A tyrosine sits at the end of a helix in large ribosomal subunit protein uL23 from Candidatus Moranbacteria, just past a pair of glutamates and an alanine. This patch and the neighboring loops are the site for an antibody Fv. Every structure and outcome here comes from a model's predictions, and none has been tested experimentally.

The target sequence, possibly one domain of the protein: MKESPLATRVLSRPRVTEKAYALNALNQYVFVVAKTATKKSVKRAVEEAYAVAVEKVRIIRLPAKKRVFGKNTGSKSAIKKAIISVAKGQTIELFKGGM

The starting Fv: VH: QVQLVQSGAEVKKPGSSVKVSCKASGGSLSTFFVSWVRQAPGQGLEWMGWILPYTDRENYAQKFQGRVIITADESSNTAYMELNSLKSEDTAVYYCAKTGEYKDSGGQLYPNPAYGIWGQGTMVTVSS VL: DIVLTQTPLSLPVSLGDQASISCRSSQSLSDYLGNNRFHWYLQKPGQSPKLLIYKVSNRFSGVPDRFSGSGSGTDFTLKISRVEAEDLGVYFCSQIGPRMKLTFGAGTKLELK

Structure prediction before any mutation:
Amino acid sequence: MKESPLATRVLSRPRVTEKAYALNALNQYVFVVAKTATKKSVKRAVEEAYAVAVEKVRIIRLPAKKRVFGKNTGSKSAIKKAIISVAKGQTIELFKGGM
Amino acid sequence: QVQLVQSGAEVKKPGSSVKVSCKASGGSLSTFFVSWVRQAPGQGLEWMGWILPYTDRENYAQKFQGRVIITADESSNTAYMELNSLKSEDTAVYYCAKTGEYKDSGGQLYPNPAYGIWGQGTMVTVSS
Amino acid sequence: DIVLTQTPLSLPVSLGDQASISCRSSQSLSDYLGNNRFHWYLQKPGQSPKLLIYKVSNRFSGVPDRFSGSGSGTDFTLKISRVEAEDLGVYFCSQIGPRMKLTFGAGTKLELK
């Protein structure tokens, strides 16, 4: 079985909102992550993708929303985010030189 | 500047084990990947595995899985590589190396996935 | 597993020559962020390997500007614009793949004619 990169299966993309940038000053980084992601898998994925040591991961689950006015109660997939704290003195490069 | 100093040369018999040390000075190993790479006489470079000491995670090359143990002691700032069940073909120079940092144009430091700092190497000779 | 193939394996030169070393990867080295984790090392006789070029084209600290790297995906090149005596040795290409697995090419020996 061919092994795929852990980051490809676990991490979507970093969040680039104003709040996410404020967290970067505190050595914290926000990623949208796969539904199946765990604290352990996110930690390993970030460490290997960015060559960094991860101190802590917080998972934030945004529950699925029901459509209030629709006949169909189908739900949008829950969005899972992770807030990653990197080891003191390390910084993740989220943007590659005008990338 | 960070330096990696390895333990001295060793002569071993087939079937025995060797444990090579790699002590850092001038900076901590803790938050960097530390790899072990060997080079048989006249041959190329062969990666054996890495450790990330801060999280005590490691990964080994398939060839060495089951024979190599890579560890780190943060209190002594030292990484170790132990290779078991030695054979004559394990005769090589064993290097430790660590990842480092790079600067962008604005002076911001980021982790560098490349191995910028290498130990001096440890010759391990396996013969009867 | 990713295989790096260097050519040539031996490169005889005269001092002052240009030199060019190629490295081909069995798979694209672009990661999910679009980075190529591809590097060049020089090992002089009796010494440890030293990092020359990281992330394809970035010279490591203390590396003269006569060294340049280029390429993407599967094909990478190291060029030396004017070979000097201290440039002699074995050049290894290298990549860092999934799970931070490290791979080396077989090496190119840069030597005097």
């Amino acid at each position: 079985m061919k092994e795929s990169p852990l980051a490809t299966r676990v991490l979507s993309r970093p969040r680039v909102t104003e709040k996410a940038y404020a967290l970067n000053a505190l050595n914290q980084y926000v990623f949208v992550v796969a539904k199946t992601a765990t604290k352990k898998s996110v930690k390993r994925a970030v460490e290997e993708a960015y060559a960094v040591a991860v101190e802590k991961v917080r998972i934030i689950r945004l529950p699925a929303k029901k459509r209030v006015f629709g006949k169909n109660t189908g739900s949008k997939s829950a969005i899972k985010k992770a807030i990653i704290s990197v080891a003191k003195g390390q910084t993740i490069e989220l943007f590659k030189g005008g990338m | 500047q960070v330096q990696l100093v390895q333990s001295g040369a060793e002569v071993k018999k087939p079937g025995s084990s060797v444990k090579v040390s790699c002590k850092a000075s001038g900076g901590s190993l803790s938050t960097f990947f530390v790899s072990w790479v060997r080079q048989a006489p006249g041959q190329g470079l062969e990666w054996m595995g890495w450790i990330l000491p801060y999280t005590d995670r490691e990964n080994y090359a398939q060839k060495f899985q089951g024979r190599v143990i890579i560890t780190a002691d943060e209190s002594s700032n030292t990484a170790y590589m132990e290779l078991n069940s030695l054979k004559s073909e394990d005769t090589a120079v064993y290097y430790c190396a660590k990842t480092g940092e790079y600067k962008d144009s604005g002076g911001q430091l980021y982790p560098n996935p490349a191995y910028g700092i290498w130990g001096q190497g440890t010759m391990v000779t396996v013969s009867s | 597993d990713i295989v790096l193939t260097q050519t040539p394996l031996s490169l005889p030169v005269s001092l002052g020559d240009q030199a060019s070393i190629s490295c081909r990867s069995s798979q694209s080295l672009s990661d999910y962020l679009g980075n190529n984790r591809f590097h060049w090392y020089l090992q002089k006789p009796g010494q440890s390997p030293k990092l020359l070029i990281y992330k394809v084209s970035n010279r490591f600290s203390g590396v003269p500007d006569r060294f340049s790297g280029s390429g993407s995906g599967t094909d990478f090149t190291l060029k030396i614009s004017r070979v000097e005596a201290e440039d002699l040795g074995v050049y290894f290409c290298s990549q860092i793949g999934p799970r931070m697995k490290l791979t080396f090419g077989a090496g190119t020996k840069l030597e005097l004619k």

Heavy and light chain residues carry H: and L:, and target residues, such as that tyrosine, Y50, have no prefix. Numbering is sequential along each chain. Each design is compared with the parent sequence, the best one so far.

What happens with H:F33L+H:R57K+H:L109I? The design is expected to be a much weaker binder, and it has no reliable pose. In the parent sequence, H:F33 rests against E47 and A51, H:R57 forms salt bridges with E47 and E48, and H:L109 grazes T91. Lysine keeps the charge but lacks arginine's broad, forked tip, though any of the three swaps could be responsible.

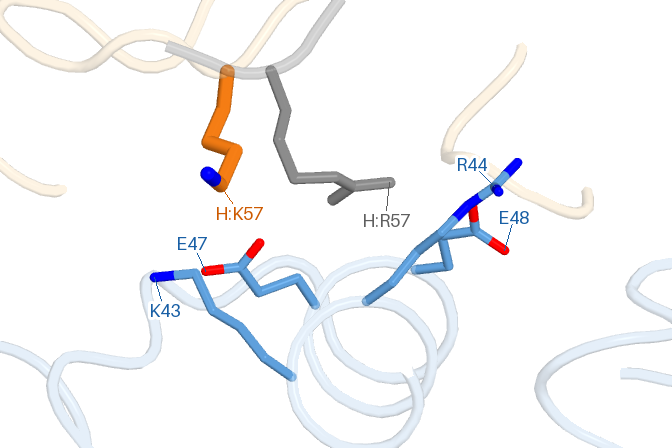
H:R57K near K43, R44, E47 and E48, with the old side chain gray, the new one orange and the target's residues blue. Throughout, dashed lines are the polar contacts of just the one model drawn; some don't hold up in repeat predictions, and the text doesn't count them.

How does L:Y32S fare in CDR-L1? It is computed to be highly unfavorable. The tyrosine lies against A7 and hydrogen-bonds to Y50, whereas the serine variant finds no dependable placement. Serine retains a hydroxyl but probably cannot replace the ring's reach and surface.

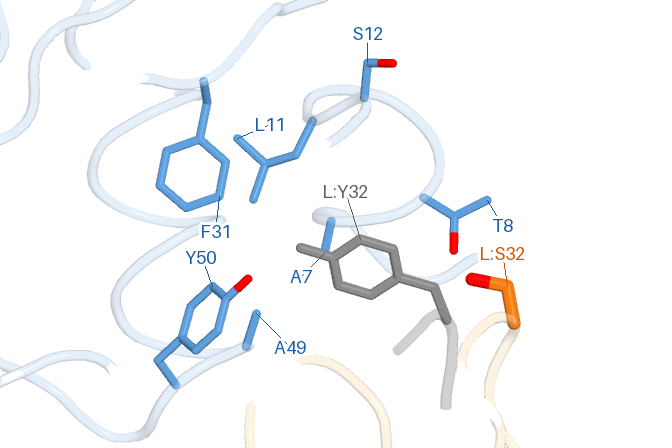
L:Y32S, laid onto the earlier pose, near A7, S12 and Y50.

What about H:Y110V in CDR-H3? Predicted binding hardly changes. Tyrosine covers T91, I92 and E93, while valine only skims T91 and E93. A hydrogen bond to T91 passes from H:Q108 to the backbone of H:L109, so the loop seems able to adjust. The swap is not kept.

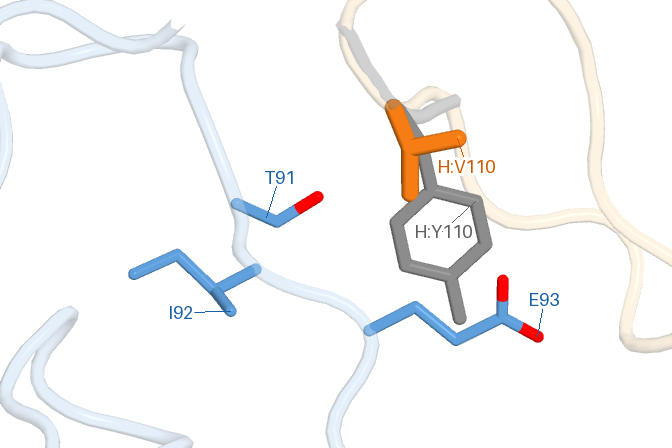
H:Y110V beside T91, I92 and E93.

Where does H:Y54E+H:Y110I lead? A far weaker binder is expected, with no trustworthy pose. H:Y54 in CDR-H2 lies across A53, E55 and A87, and glutamate would trade its ring for a negative charge beside E55. Since H:110 tolerates valine, H:Y54E is the likelier cause.

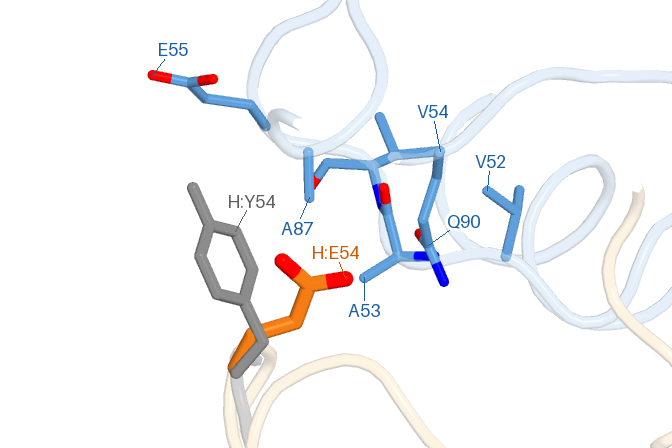
H:Y54E, laid onto the earlier pose, near A53, E55 and A87.

What does H:L52P do in the same loop? The swap is computed to be strongly unfavorable. Leucine fits against E47 and A53, but with proline the Fv cannot be placed with confidence. Proline may both shorten that contact and distort the backbone.

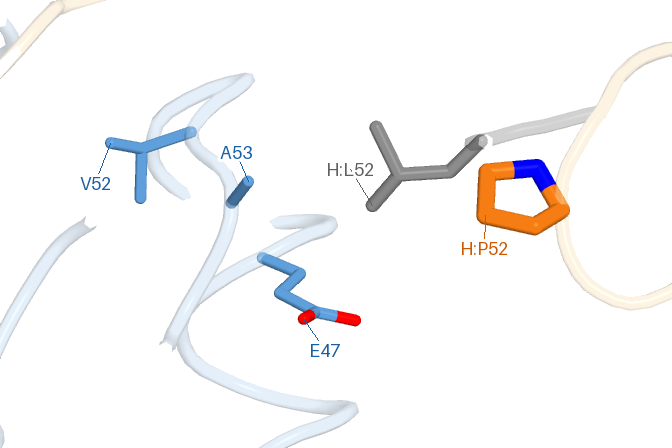
H:L52P, laid onto the earlier pose, near E47, V52 and A53.

How does H:F32Y+H:Y110V+L:R99S compare? It is expected to be a much weaker binder, without a settled pose. Beforehand, H:F32 brushes Q90, H:Y110 covers T91 through E93, and L:R99 forms a salt bridge with E48. The valine is neutral alone, which points to the other swaps or the combination.

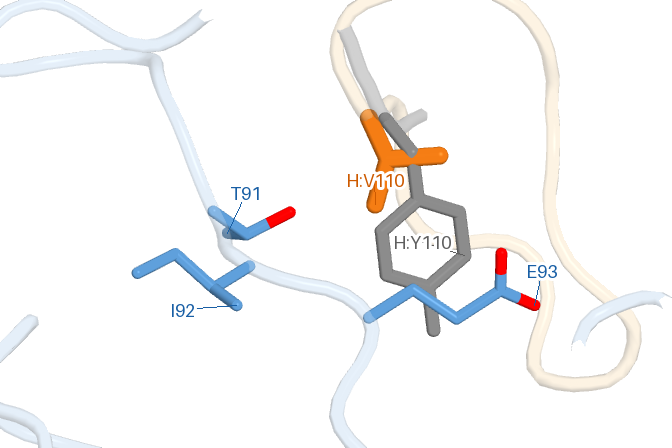
H:Y110V with T91, I92 and E93.

What comes of H:T31S+H:E101P+H:Y102V? The set is computed to be very unfavorable, and the pose is uncertain. H:T31 normally meets A53 and A87, its backbone bonding to Q90, while H:Y102 hydrogen-bonds to E93. H:E101 has no lasting contact, but proline there could reshape CDR-H3. These effects cannot be separated.

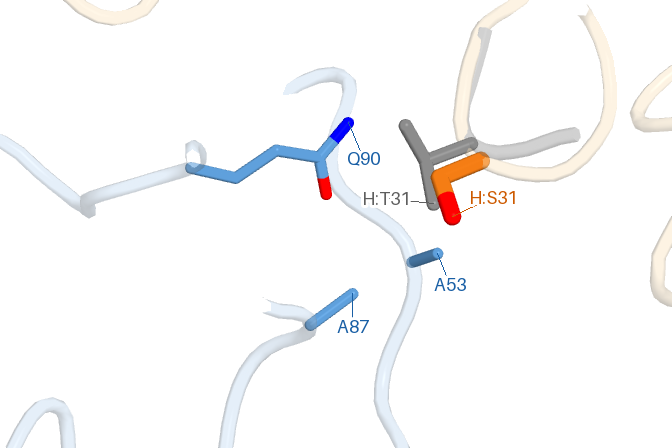
H:T31S near A53, A87 and Q90.

And H:P113V, further along CDR-H3? Expect a much weaker binder, for which no convincing pose emerges. The proline only grazes A51, so contacts do not explain the drop. Valine, branched close to the backbone, may suit the loop's shape poorly.

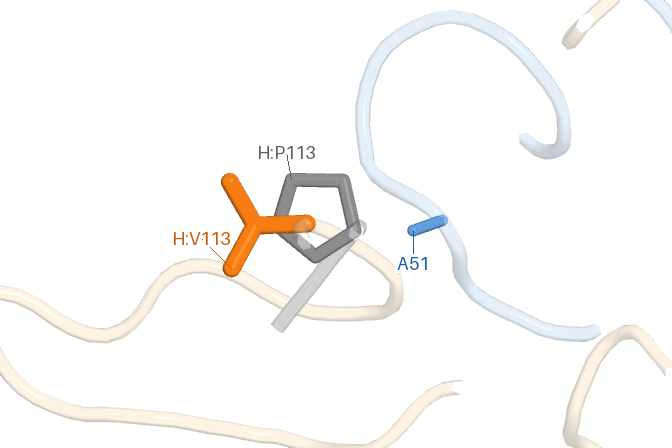
H:P113V, laid onto the earlier pose, beside A51.

What follows from L:P98L in CDR-L3? The design is expected to be a stronger binder. Proline touches P5, and leucine touches S4 as well, suggesting that a longer nonpolar side chain covers the target's N-terminal stretch better. This becomes the parent sequence.

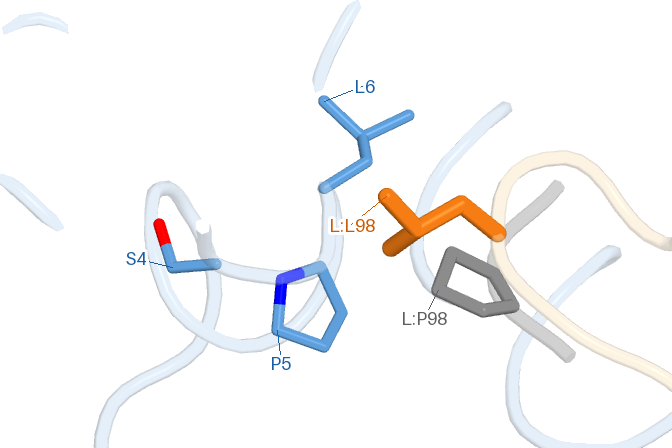
L:P98L beside S4, P5 and L6.

What is the effect of H:Q108R+L:L33F? The pair is computed to be favorable, and both swaps carry forward. The arginine has no steady partner and loses glutamine's hydrogen bond to T91, which the H:L109 backbone picks up. At L:33, a leucine that now only skims Y50 gives way to a ring against F95. Added hydrophobic contact may help, though neither swap is isolated.

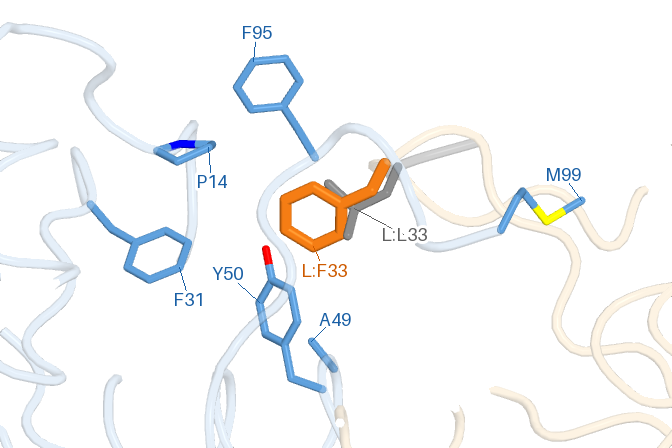
L:L33F among the target's F31, A49, Y50 and F95.

How does H:T31I+H:T55S+H:Y110V turn out? A stronger binder is expected, and it becomes the parent sequence. Isoleucine keeps threonine's contacts with A53 and Q90, including the backbone hydrogen bond. H:S55 hydrogen-bonds to K43 and E47, which threonine simply leans on, while H:V110 touches just E93. L:Y32 also gains a bond to the S12 backbone. Valine's earlier neutrality hints that the other swaps drive the gain.

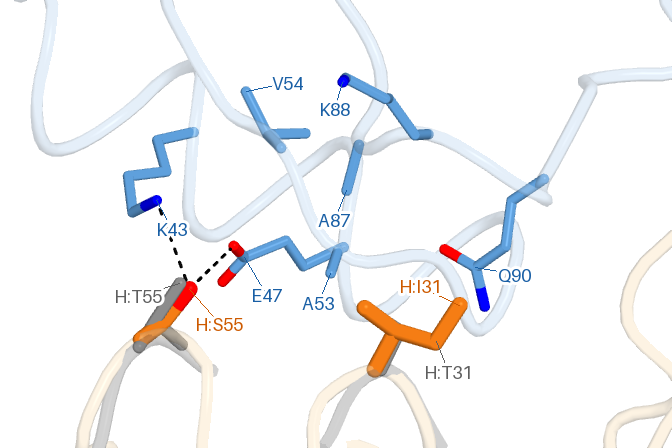
H:T31I and H:T55S near K43, E47, A53 and Q90.

What does L:R99S do alone? Expected binding is about the same, and the parent sequence stays. Arginine bridges to E48 but also sits near the positive R44, whereas serine only brushes P5 and E48. Attraction and repulsion may roughly cancel.

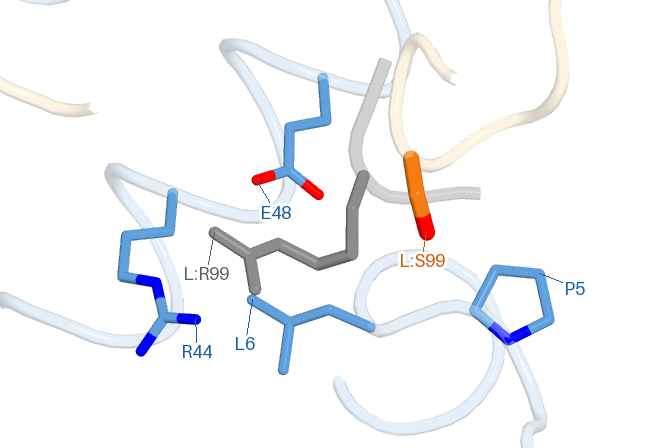
L:R99S near P5, R44 and E48.

What about H:Y102S? It is computed to be neutral and is not adopted. The hydrogen bond to E93 disappears and serine makes no lasting contact, so that bond apparently contributes little.

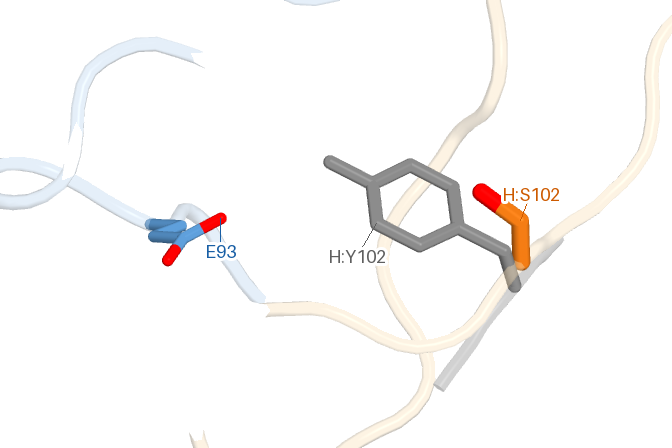
H:Y102S beside E93.

Where does H:F33W+H:Y54V+L:F33E leave things? The design is expected to be a far weaker binder. Tryptophan adds E48 to phenylalanine's contacts, but H:V54 gives up E55 and A87 and only grazes A53. L:F33, by now nestled among the target's L11, F31, A49 and Y50, becomes a glutamate skimming Y50 and E93. Losing those rings and putting charge in a hydrophobic patch are both plausible causes.

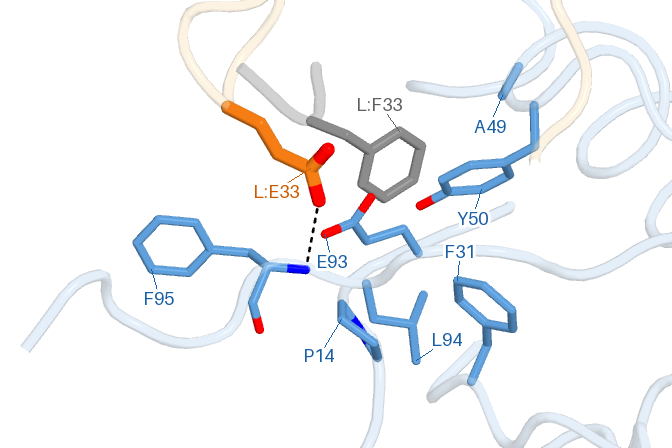
L:F33E near the target's F31, A49, Y50 and E93.

What happens with L:L98Y+L:R99Y? Computed binding is essentially unchanged, so the parent sequence stands. L:Y98 keeps P5 but loses E3, and L:Y99 exchanges the E48 salt bridge for contact with L6. The rings seem to trade contacts without net benefit.

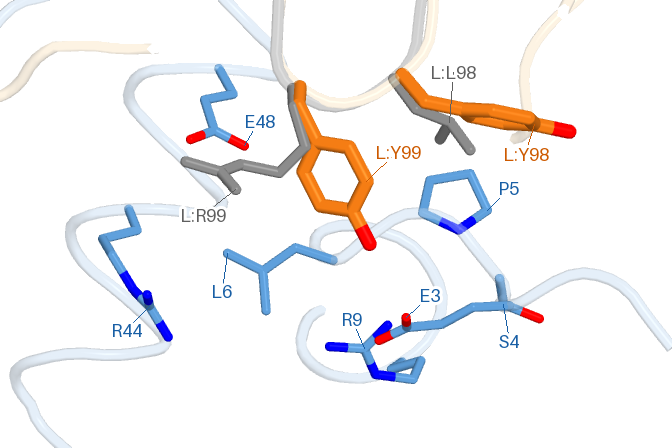
L:L98Y and L:R99Y near E3, P5, L6 and E48.

How does H:F32Y+H:P113L+L:R99S fare? This combination is computed to be favorable and becomes the parent sequence. H:Y32 still just brushes Q90, and L:S99 sheds both the E48 bridge and the like-charge pairing with R44. H:L113 reaches Y50 and A51, where proline only grazes A51, and H:R108 gains a bond to the N24 backbone. Leucine, longer than valine and branched further out, may supply the gain, but it is not isolated. The other two swaps also appear in an earlier, much poorer design, so context seems to matter.

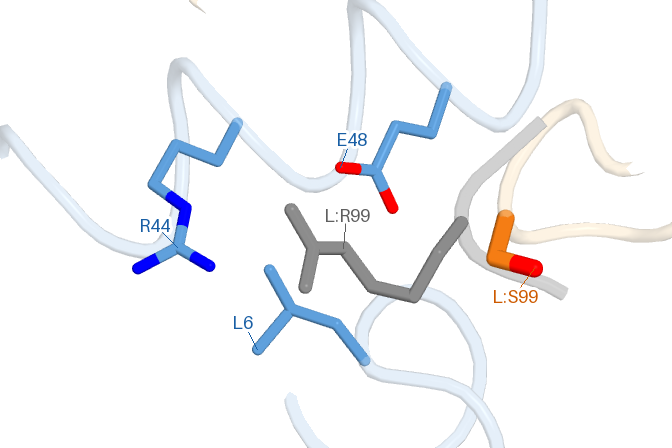
L:R99S near L6, R44 and E48.

What comes of H:F33T+H:L109Y+L:L98F? It is expected to be a weaker binder and is set aside. Threonine loses the H:F33 contacts with E47 and A51, and L:F98 keeps P5 but loses A49. H:Y109 preserves the backbone bonding to T91, so the lost packing is the likelier explanation.

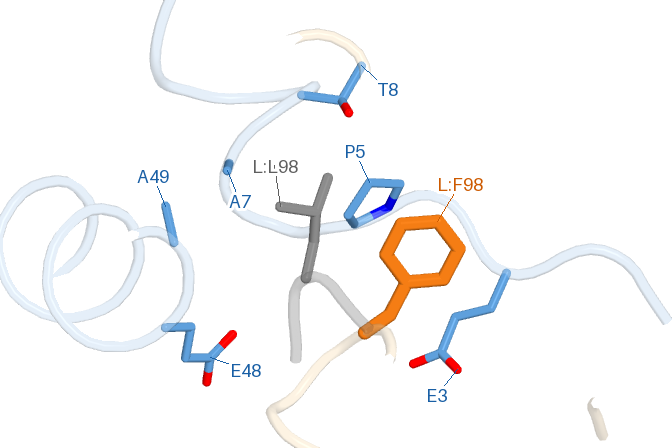
L:L98F near P5, E48 and A49.

What does H:L52I+L:Y54H do? The pair is computed to be strongly unfavorable. Isoleucine holds E47 but loses A53, and the pose shifts, pulling H:F33 off E47 and H:W50 off E48 despite a new salt bridge from H:R108 to E93. Framework position L:54 has no steady contact either way. Leucine's shape may be important, although an indirect framework effect remains possible.

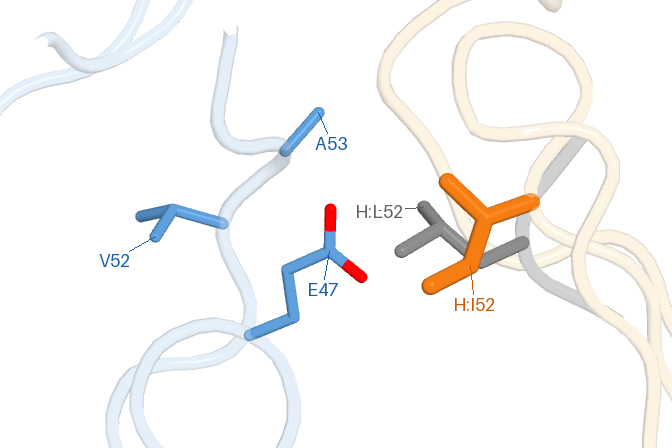
H:L52I near E47, V52 and A53.

The best design overall is the one made by H:F32Y+H:P113L+L:R99S, which also inherits L:P98L, H:Q108R+L:L33F and H:T31I+H:T55S+H:Y110V. It is expected to be a much stronger binder than the start, with a confidently predicted interface.

Its sequence: VH: QVQLVQSGAEVKKPGSSVKVSCKASGGSLSIYFVSWVRQAPGQGLEWMGWILPYSDRENYAQKFQGRVIITADESSNTAYMELNSLKSEDTAVYYCAKTGEYKDSGGRLVPNLAYGIWGQGTMVTVSS VL: DIVLTQTPLSLPVSLGDQASISCRSSQSLSDYFGNNRFHWYLQKPGQSPKLLIYKVSNRFSGVPDRFSGSGSGTDFTLKISRVEAEDLGVYFCSQIGLSMKLTFGAGTKLELK

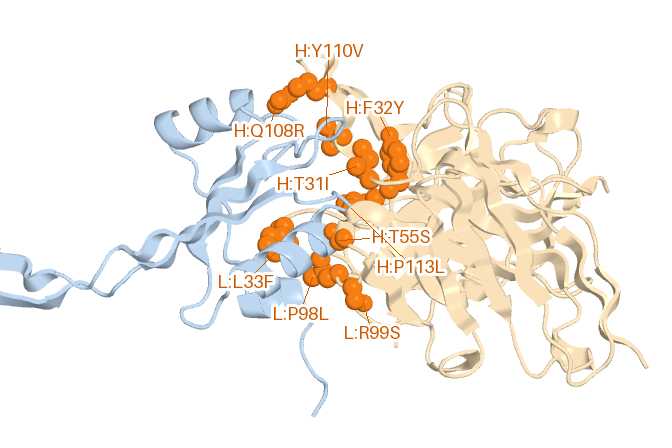
The final complex, with the target pale blue, the binder pale orange and side chains that differ from the start as orange spheres.

For this target, the predictions favor hydrophobic cover around Y50 and its neighbors: phenylalanine at L:33 and H:33, leucine at H:113, H:52 and L:98, and isoleucine at H:31. Tyrosines suit L:32, against T8 and S12, and H:54, across A53, E55 and A87. The charged helix face takes polar partners, with H:R57 bridging E47 and E48, H:S55 bonding to K43 and E47, and L:R37 holding the backbone of E48 and A49. The backbones of H:31 and H:109 engage Q90 and T91, while H:102, H:110 and L:99 can accept smaller side chains.

The predictions argue against serine at L:32, proline at H:52 and valine at H:113. With less certainty, because the swaps come in groups, they also discourage isoleucine at H:52, removing the ring at H:33 or H:54, and placing glutamate beside E55 or in the hydrophobic patch at Y50.